Target, a TerB family tellurite resistance protein from Burkholderiales (possibly a single domain): MRKYPQNSPQSAARIIALTIVADGDLGQPELALLDELEVHAQLGLEREALHEVFDNFCADLLSGNRLVRSGDCPVDDYTLVELLDEIDAPALRRQVLDLCVRVAEADDHVADGESAVLVAAVAHWGLQHQMLRAVEAL

Starting minibinder, 78 residues: HSSRRRLLLRRGLFRFTLTLSSGERVRAIAIVEYYEDEEGRRAEIFILFAAEFRELIARDPSFQRRAVRRALELFKAQ

Folding the sequences together gives this model.
């Protein structure tokens, strides 16, 4: 897996791309959705730069045999942690999570009530403390 | 013991929207953890709202209650 600078828009883009993977595949429909939502502009990238990151990410996953069919996530746990660890700025973490929610909501292939990448990001980054919290007796 | 023990019974993650009185749609995600401890069965709900609405929602307990209710409805429907 190639390394990008800590807290780079390239690091962020890879996490966002994972939230919209269908059936463990990353492909052209996912890239087209990122274009439609103008994710590049929100990360401060040119469109062509986002496309290059996406293509390189697909190549790295394939060459490293990192794609798995393991329950909820299209990549192994080590790969996911490696990607999440490239982002430690709190503002960027919140931005990435917000963008992940936006793209997952727009993607017809992501089922309601399921997003392994979003769950893992919230847990790994400890974002629960930034969320509205309630406890209800059922 | 120095730590509390819970038995996690079920976890869900849900994407949803709610409409503000202005007509604007607010996107959110919820994580619901349904668990049992010595006091009984409870759900712990965490909700993250889209960034542009977070400050407005932080000042609106009525909307916060609506969001919690919606997350529980989705959780119960699974």

In the starting model, the binder's third strand paired with a target strand, with binder A43, I45 and I47 forming backbone hydrogen bonds to target E136, A134 and L132. Neighbouring binder side chains lay against target helices bearing L97, V101, E105, S115, V119 and V122. All structures and effects on binding reported here came from computation, not experiment. Each mutant was compared with the parent sequence, the best design up to that point.

The first mutant combined E44D and E52K. Binder E44, in the third strand, had formed a salt bridge with target R133 and contacted V135, while E52, in the first helix, had no stable partner. Upon these substitutions, the complex was predicted to form about as readily, and the parent was kept. D44 preserved the salt bridge without reaching V135, and K52 found no partner, suggesting that a shorter acid was tolerable at position 44.

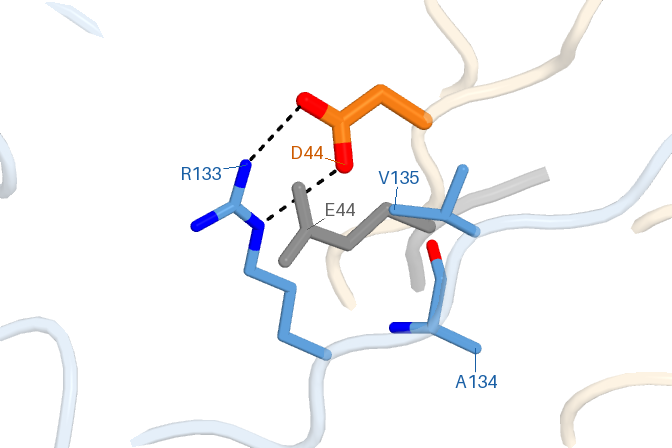
E44D near target R133, A134 and V135, with the old side chain in gray, the new one in orange and target residues in blue. Only one of the repeated predictions is pictured each time, with dashes for its possible hydrogen bonds; the text counts only contacts that most of the models share.

L48E replaced a third-strand leucine that had rested against target L97 and M131. The predicted outcome for binding was a decline, and the substitution was dropped. The mutant could not be placed on the target with confidence, probably because burying a carboxylate among nonpolar side chains is costly.

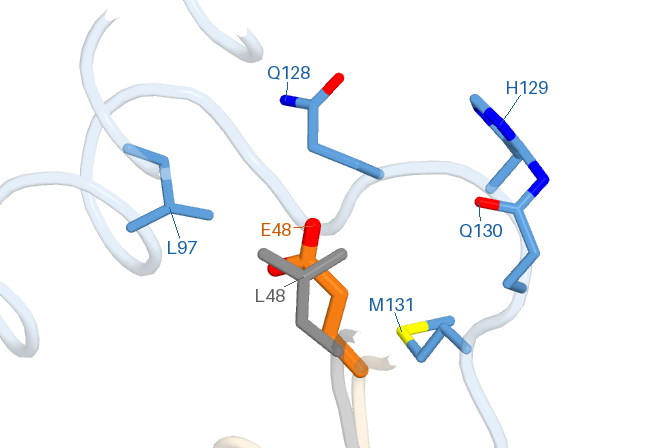
L48E near target L97, Q130 and M131.

R15Q and L48I were introduced together. Binder R15, in the first strand, had hydrogen-bonded to the backbone of target A104 and paired with D112, and L48 had contacted L97 and M131. In silico, the pair left affinity essentially unaltered, so the parent remained. Q15 kept the backbone bond and traded the salt bridge for contact with target V110, while I48 met V101 and M131. Conserving the hydrogen bond and the nonpolar packing was apparently sufficient.

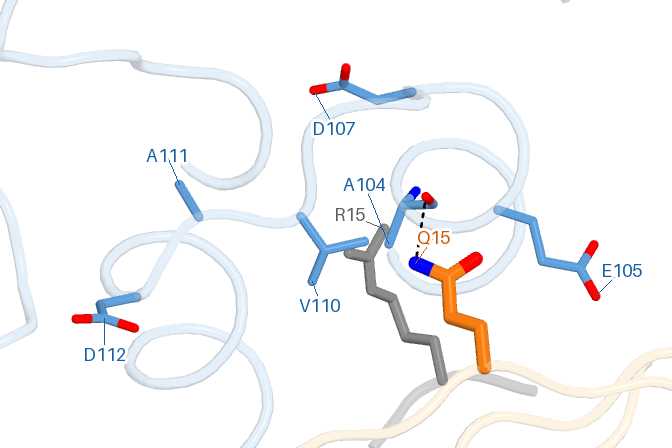
R15Q near target A104, V110 and D112.

The next mutant carried L13Q and F46H. Binder L13, in the first strand, had lain against target S115 and V119, and F46, in the third, against Q128, M131 and R133. The substitutions rendered the binder far more potent in predicted binding, and this mutant became the parent sequence. Q13 hydrogen-bonded to target E114 and S115, and H46 contacted V119, M131 and R133. Binder R15 also gained a salt bridge with target D108. An amide plausibly suited the polar E114 and S115 better than leucine had, although the benefit could not be assigned to either substitution alone.

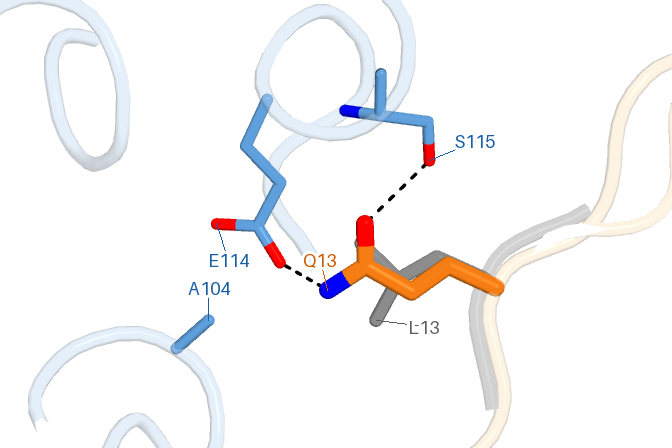
L13Q near target A104, E114 and S115, with the old binder superposed on the new pose.

L8F was paired with R42N. Binder L8, in the first strand, had only grazed target D72, whereas R42, in the third, had lain along V135 and E136. Per the model, the pair probably impaired recognition of the target, and it was discarded. F8 made no lasting contact, N42 merely brushed target residues 135 to 138, and binder Q13 lost a hydrogen bond to target S115. Asparagine may have been too short to reproduce the arginine's packing.

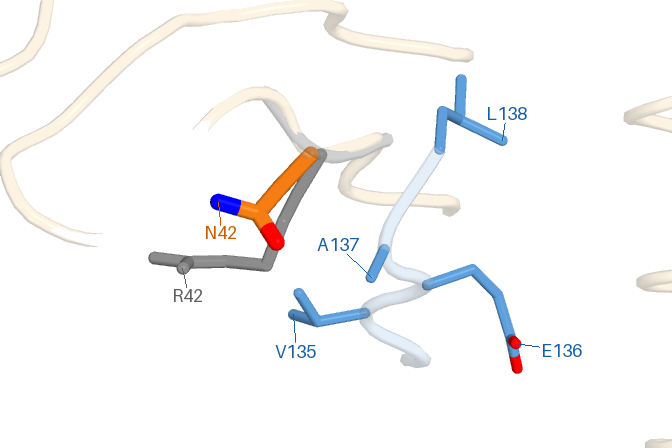
R42N near target V135, E136, A137 and L138.

L48F changed the leucine that, in the current parent, contacted target V101 and M131. Upon this substitution, the complex was predicted to form more readily, and F48 was carried forward. The ring kept both contacts and extended to target L118 and V122. It probably filled this hydrophobic pocket more completely than leucine or isoleucine, consistent with the poor result for glutamate.

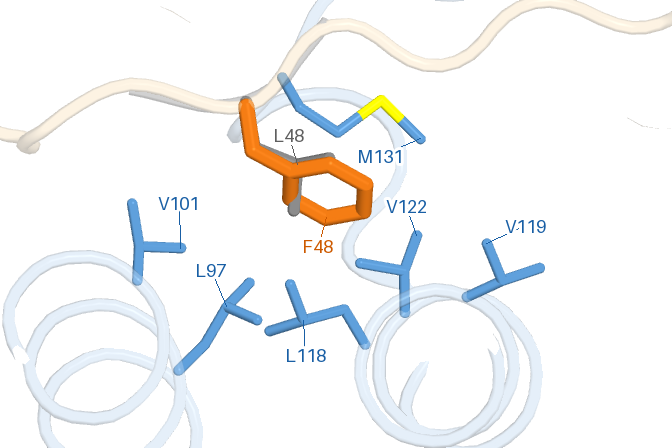
L48F near target V101, L118, V122 and M131.

R27M and A50M were made together. Binder R27, in the second strand, had contacted target E105 and hydrogen-bonded to its backbone, while A50, in the loop after the third strand, had lightly touched D98, V101, R102 and E105. The computed outcome for binding was a steep decline, and the parent was retained. No reliable pose emerged. Removal of a positive charge beside target E105 or a poor fit of M50 could have been responsible.

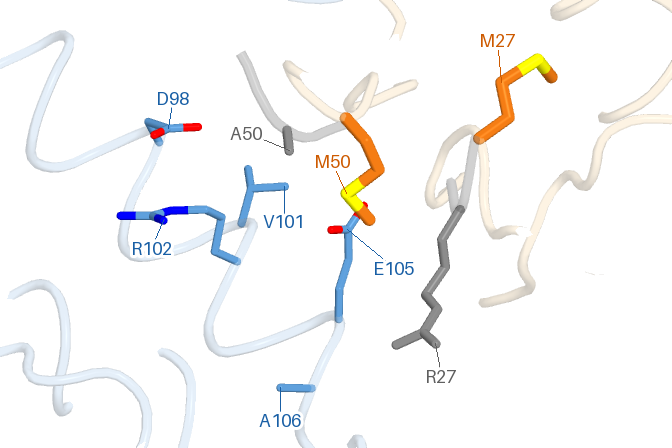
A50M and R27M near target D98, V101, R102 and E105, with the mutant superposed on the parent's pose.

Another mutant joined E44T with F63Y. Binder E44 had been paired with target R133, and F63, in the second helix, had rested on L132. In silico, these substitutions lowered affinity sharply and were not adopted. T44 still touched target R133 but lacked the salt bridge that aspartate had preserved, and Y63 no longer held L132. Either loss, or both, may have mattered.

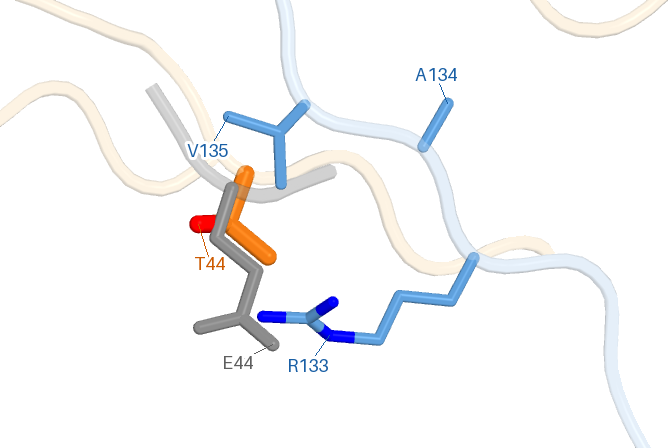
E44T near target R133, A134 and V135.

R11Y was combined with A51N. Binder R11, in the first strand, had formed a salt bridge with target D72, and A51, in the first helix, had contacted D98 and bonded to it through the backbone. The pair rendered the binder much less potent in the prediction and was set aside. Y11 hydrogen-bonded instead to target S115 and the D112 backbone, while N51 kept D98 and added Q130. These new contacts apparently did not compensate for the lost ion pair, though N51 may also have contributed.

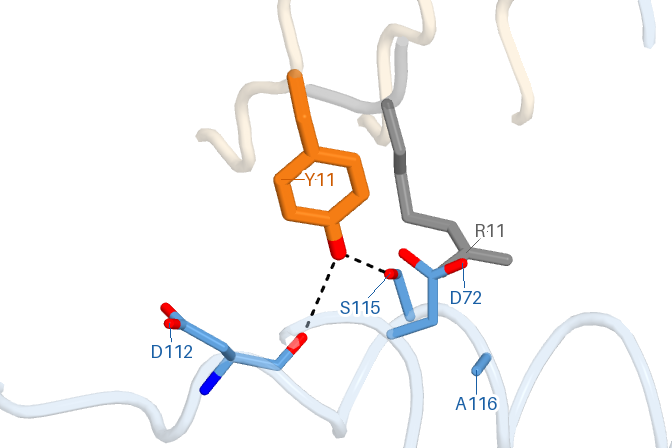
R11Y near target D72, D112, S115 and A116.

I45K and F75I followed. Binder I45 had belonged to the strand pairing, bonding to the backbone of target A134 and contacting E136, and F75, in the second helix, had covered L138. Per the model, recognition was probably severely impaired, so the parent stood. The binding mode became uncertain. A lysine within the paired strand, near target R133, or reduced coverage of L138 might have destabilized the interface.

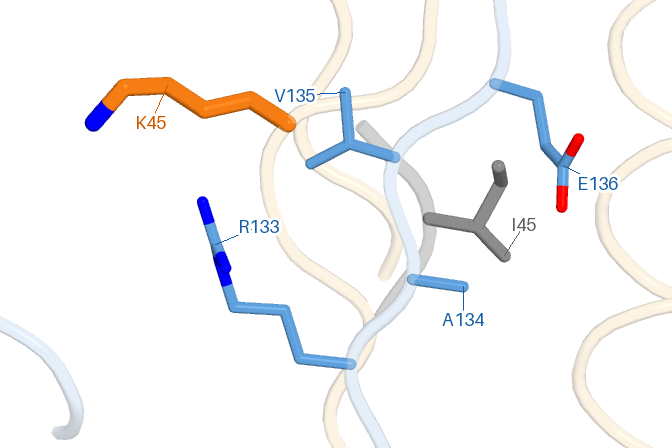
I45K near target R133, A134 and E136, with the mutant superposed on the parent's pose.

Y35H was tested with F49M. Binder Y35, in the second strand, had made marginal contact with target V135, and the loop residue F49 had spanned M131 and L132. Upon these substitutions, the modelled complex formed less readily, and neither was kept. H35 had no consistent partner, M49 retained only target L132, and binder Q64 lost its bond to the target R133 backbone. A flexible methionine may have covered this nonpolar patch less well than a ring.

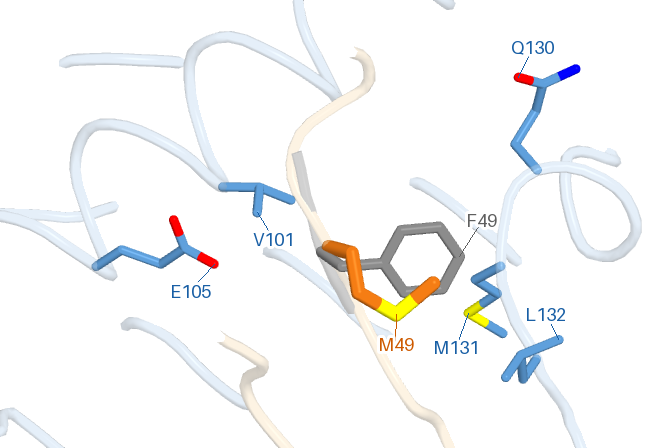
F49M near target Q130, M131 and L132.

The following mutant contained I31L and A43E. Binder I31, in the second strand, had contacted target S115, L118 and V119, while A43 had bonded to the E136 backbone and touched L138. The predicted outcome for binding was a large decline, and the mutant was rejected. L31 retained only target S115, and binder F48 lost target V101. E43 kept the alanine's contacts but brought an acid near target E136. Looser hydrophobic packing and charge repulsion were both plausible causes.

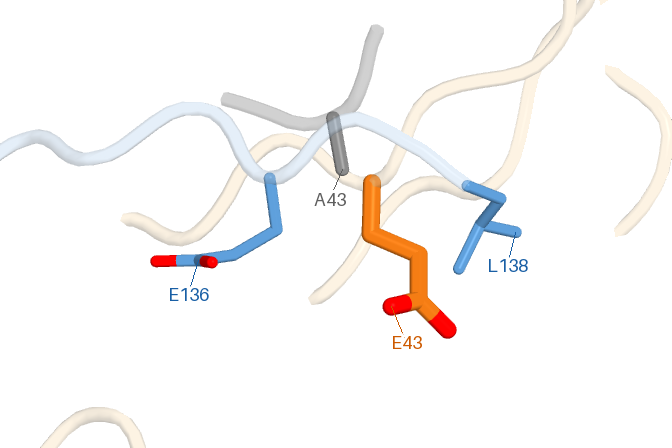
A43E near target E136 and L138.

Q13R replaced a glutamine that, in this parent's model, contacted and hydrogen-bonded to target S115. In silico, the substitution had little effect on affinity, and Q13 was retained. R13 formed a salt bridge with target E114, while binder R27 lost its contacts with target E105. Position 13 thus seemed to accept either long polar side chain.

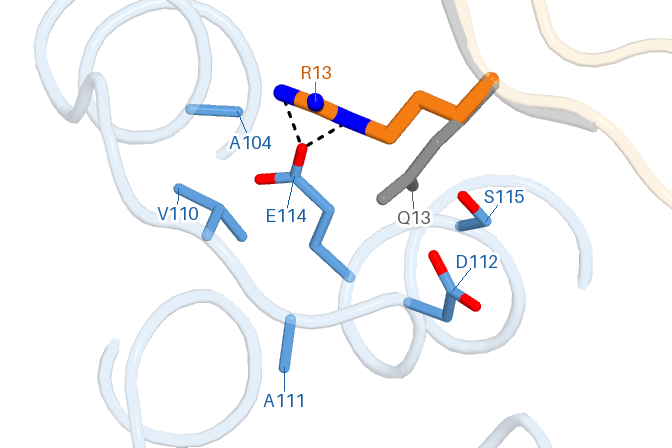
Q13R near target D112, E114 and S115.

R27K and A50L were introduced together. Binder R27 had engaged target E105, including its backbone, and A50 had skimmed D98, V101, R102 and E105. The pair rendered the binder more potent in predicted binding and entered the parent sequence. K27 stayed against target E105 without the backbone bond, and L50 packed against R102 and E105. Binder R54 gained a salt bridge with target D98 and a bond to the Q130 backbone, although binder A51 lost its bond to target D98. Unlike the double methionine mutant, this one kept a positive charge at position 27 and filled position 50 with a branched side chain, and either difference may have helped.

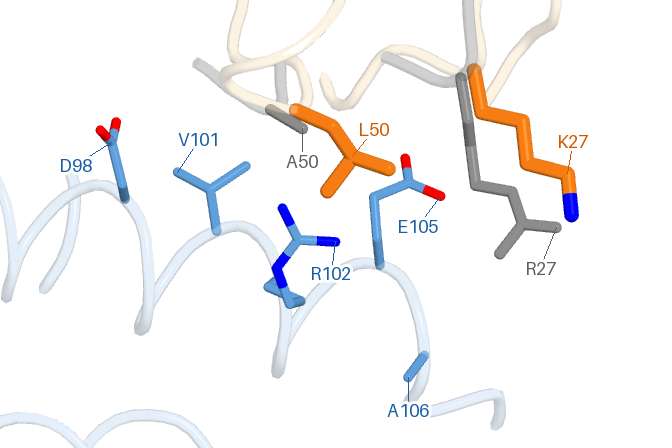
A50L and R27K near target D98, V101, R102 and E105.

R11N removed an arginine that had contacted target A116 and formed a salt bridge with D72. Per the model, this probably impaired recognition greatly, and R11 was kept. N11 hydrogen-bonded to target D72 but did not reach A116. Together with the tyrosine mutant, this suggested that a neutral hydrogen bond could not replace the arginine's charge and reach.

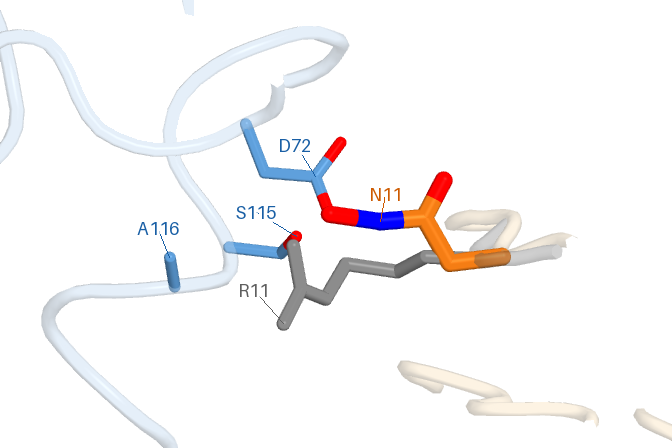
R11N near target D72, S115 and A116.

I57M altered a first-helix residue that had just grazed target L132. Upon this substitution, the complex was predicted to form less readily, and the parent was unchanged. M57 packed more closely against target L132, so the local contacts did not explain the decline. Elsewhere, binder Q13 and R15 lost polar interactions with target E114, and R15 shifted from target A104 toward E105 and D108.

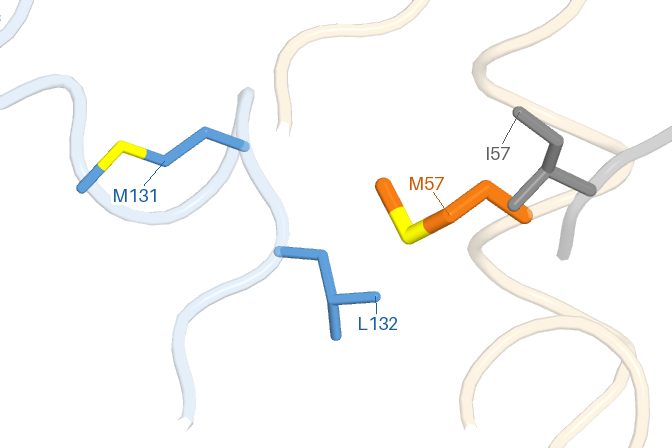
I57M near target M131 and L132.

The best design overall carried L13Q, R27K, F46H, L48F and A50L. It had a confidently modelled interface and was predicted to bind far better than the starting design.

Final sequence: HSSRRRLLLRRGQFRFTLTLSSGERVKAIAIVEYYEDEEGRRAEIHIFFLAEFRELIARDPSFQRRAVRRALELFKAQ

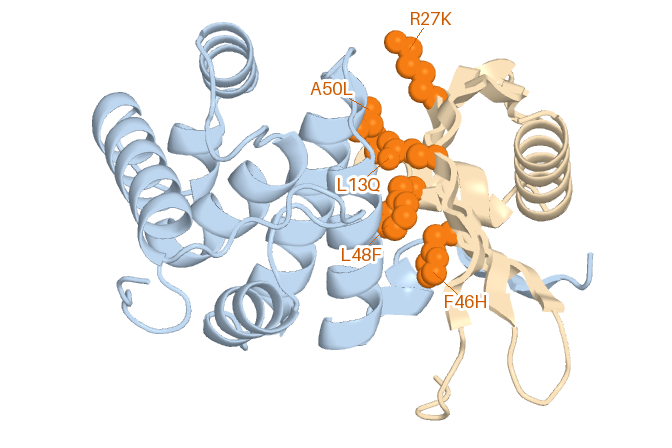
The final complex, with the target in pale blue, the binder in pale orange and side chains that differ from the start as orange spheres.

Overall, the predictions favored a binder that paired with target L132, A134 and E136 through A43, I45 and I47, supported by hydrophobic packing. The clearest preference was for phenylalanine at binder position 48, against target V101, L118, V122 and M131. Paired substitutions also argued, less directly, for keeping binder I31 against target L118 and V119, and binder F49, F63 and F75 over target M131, L132 and L138.

Around this core, the predictions favored arginine at binder position 11 for target D72, glutamine or arginine at 13 for target E114 and S115, and an acid at 44 for target R133. Binder H46 was favored in combination with Q13, and K27 in combination with L50 near target R102 and E105. The predictions disfavored an acid at binder position 48 and a neutral residue at 11 and, with less certain attribution, charges at 43 or 45 and loss of charge at 27 or 44.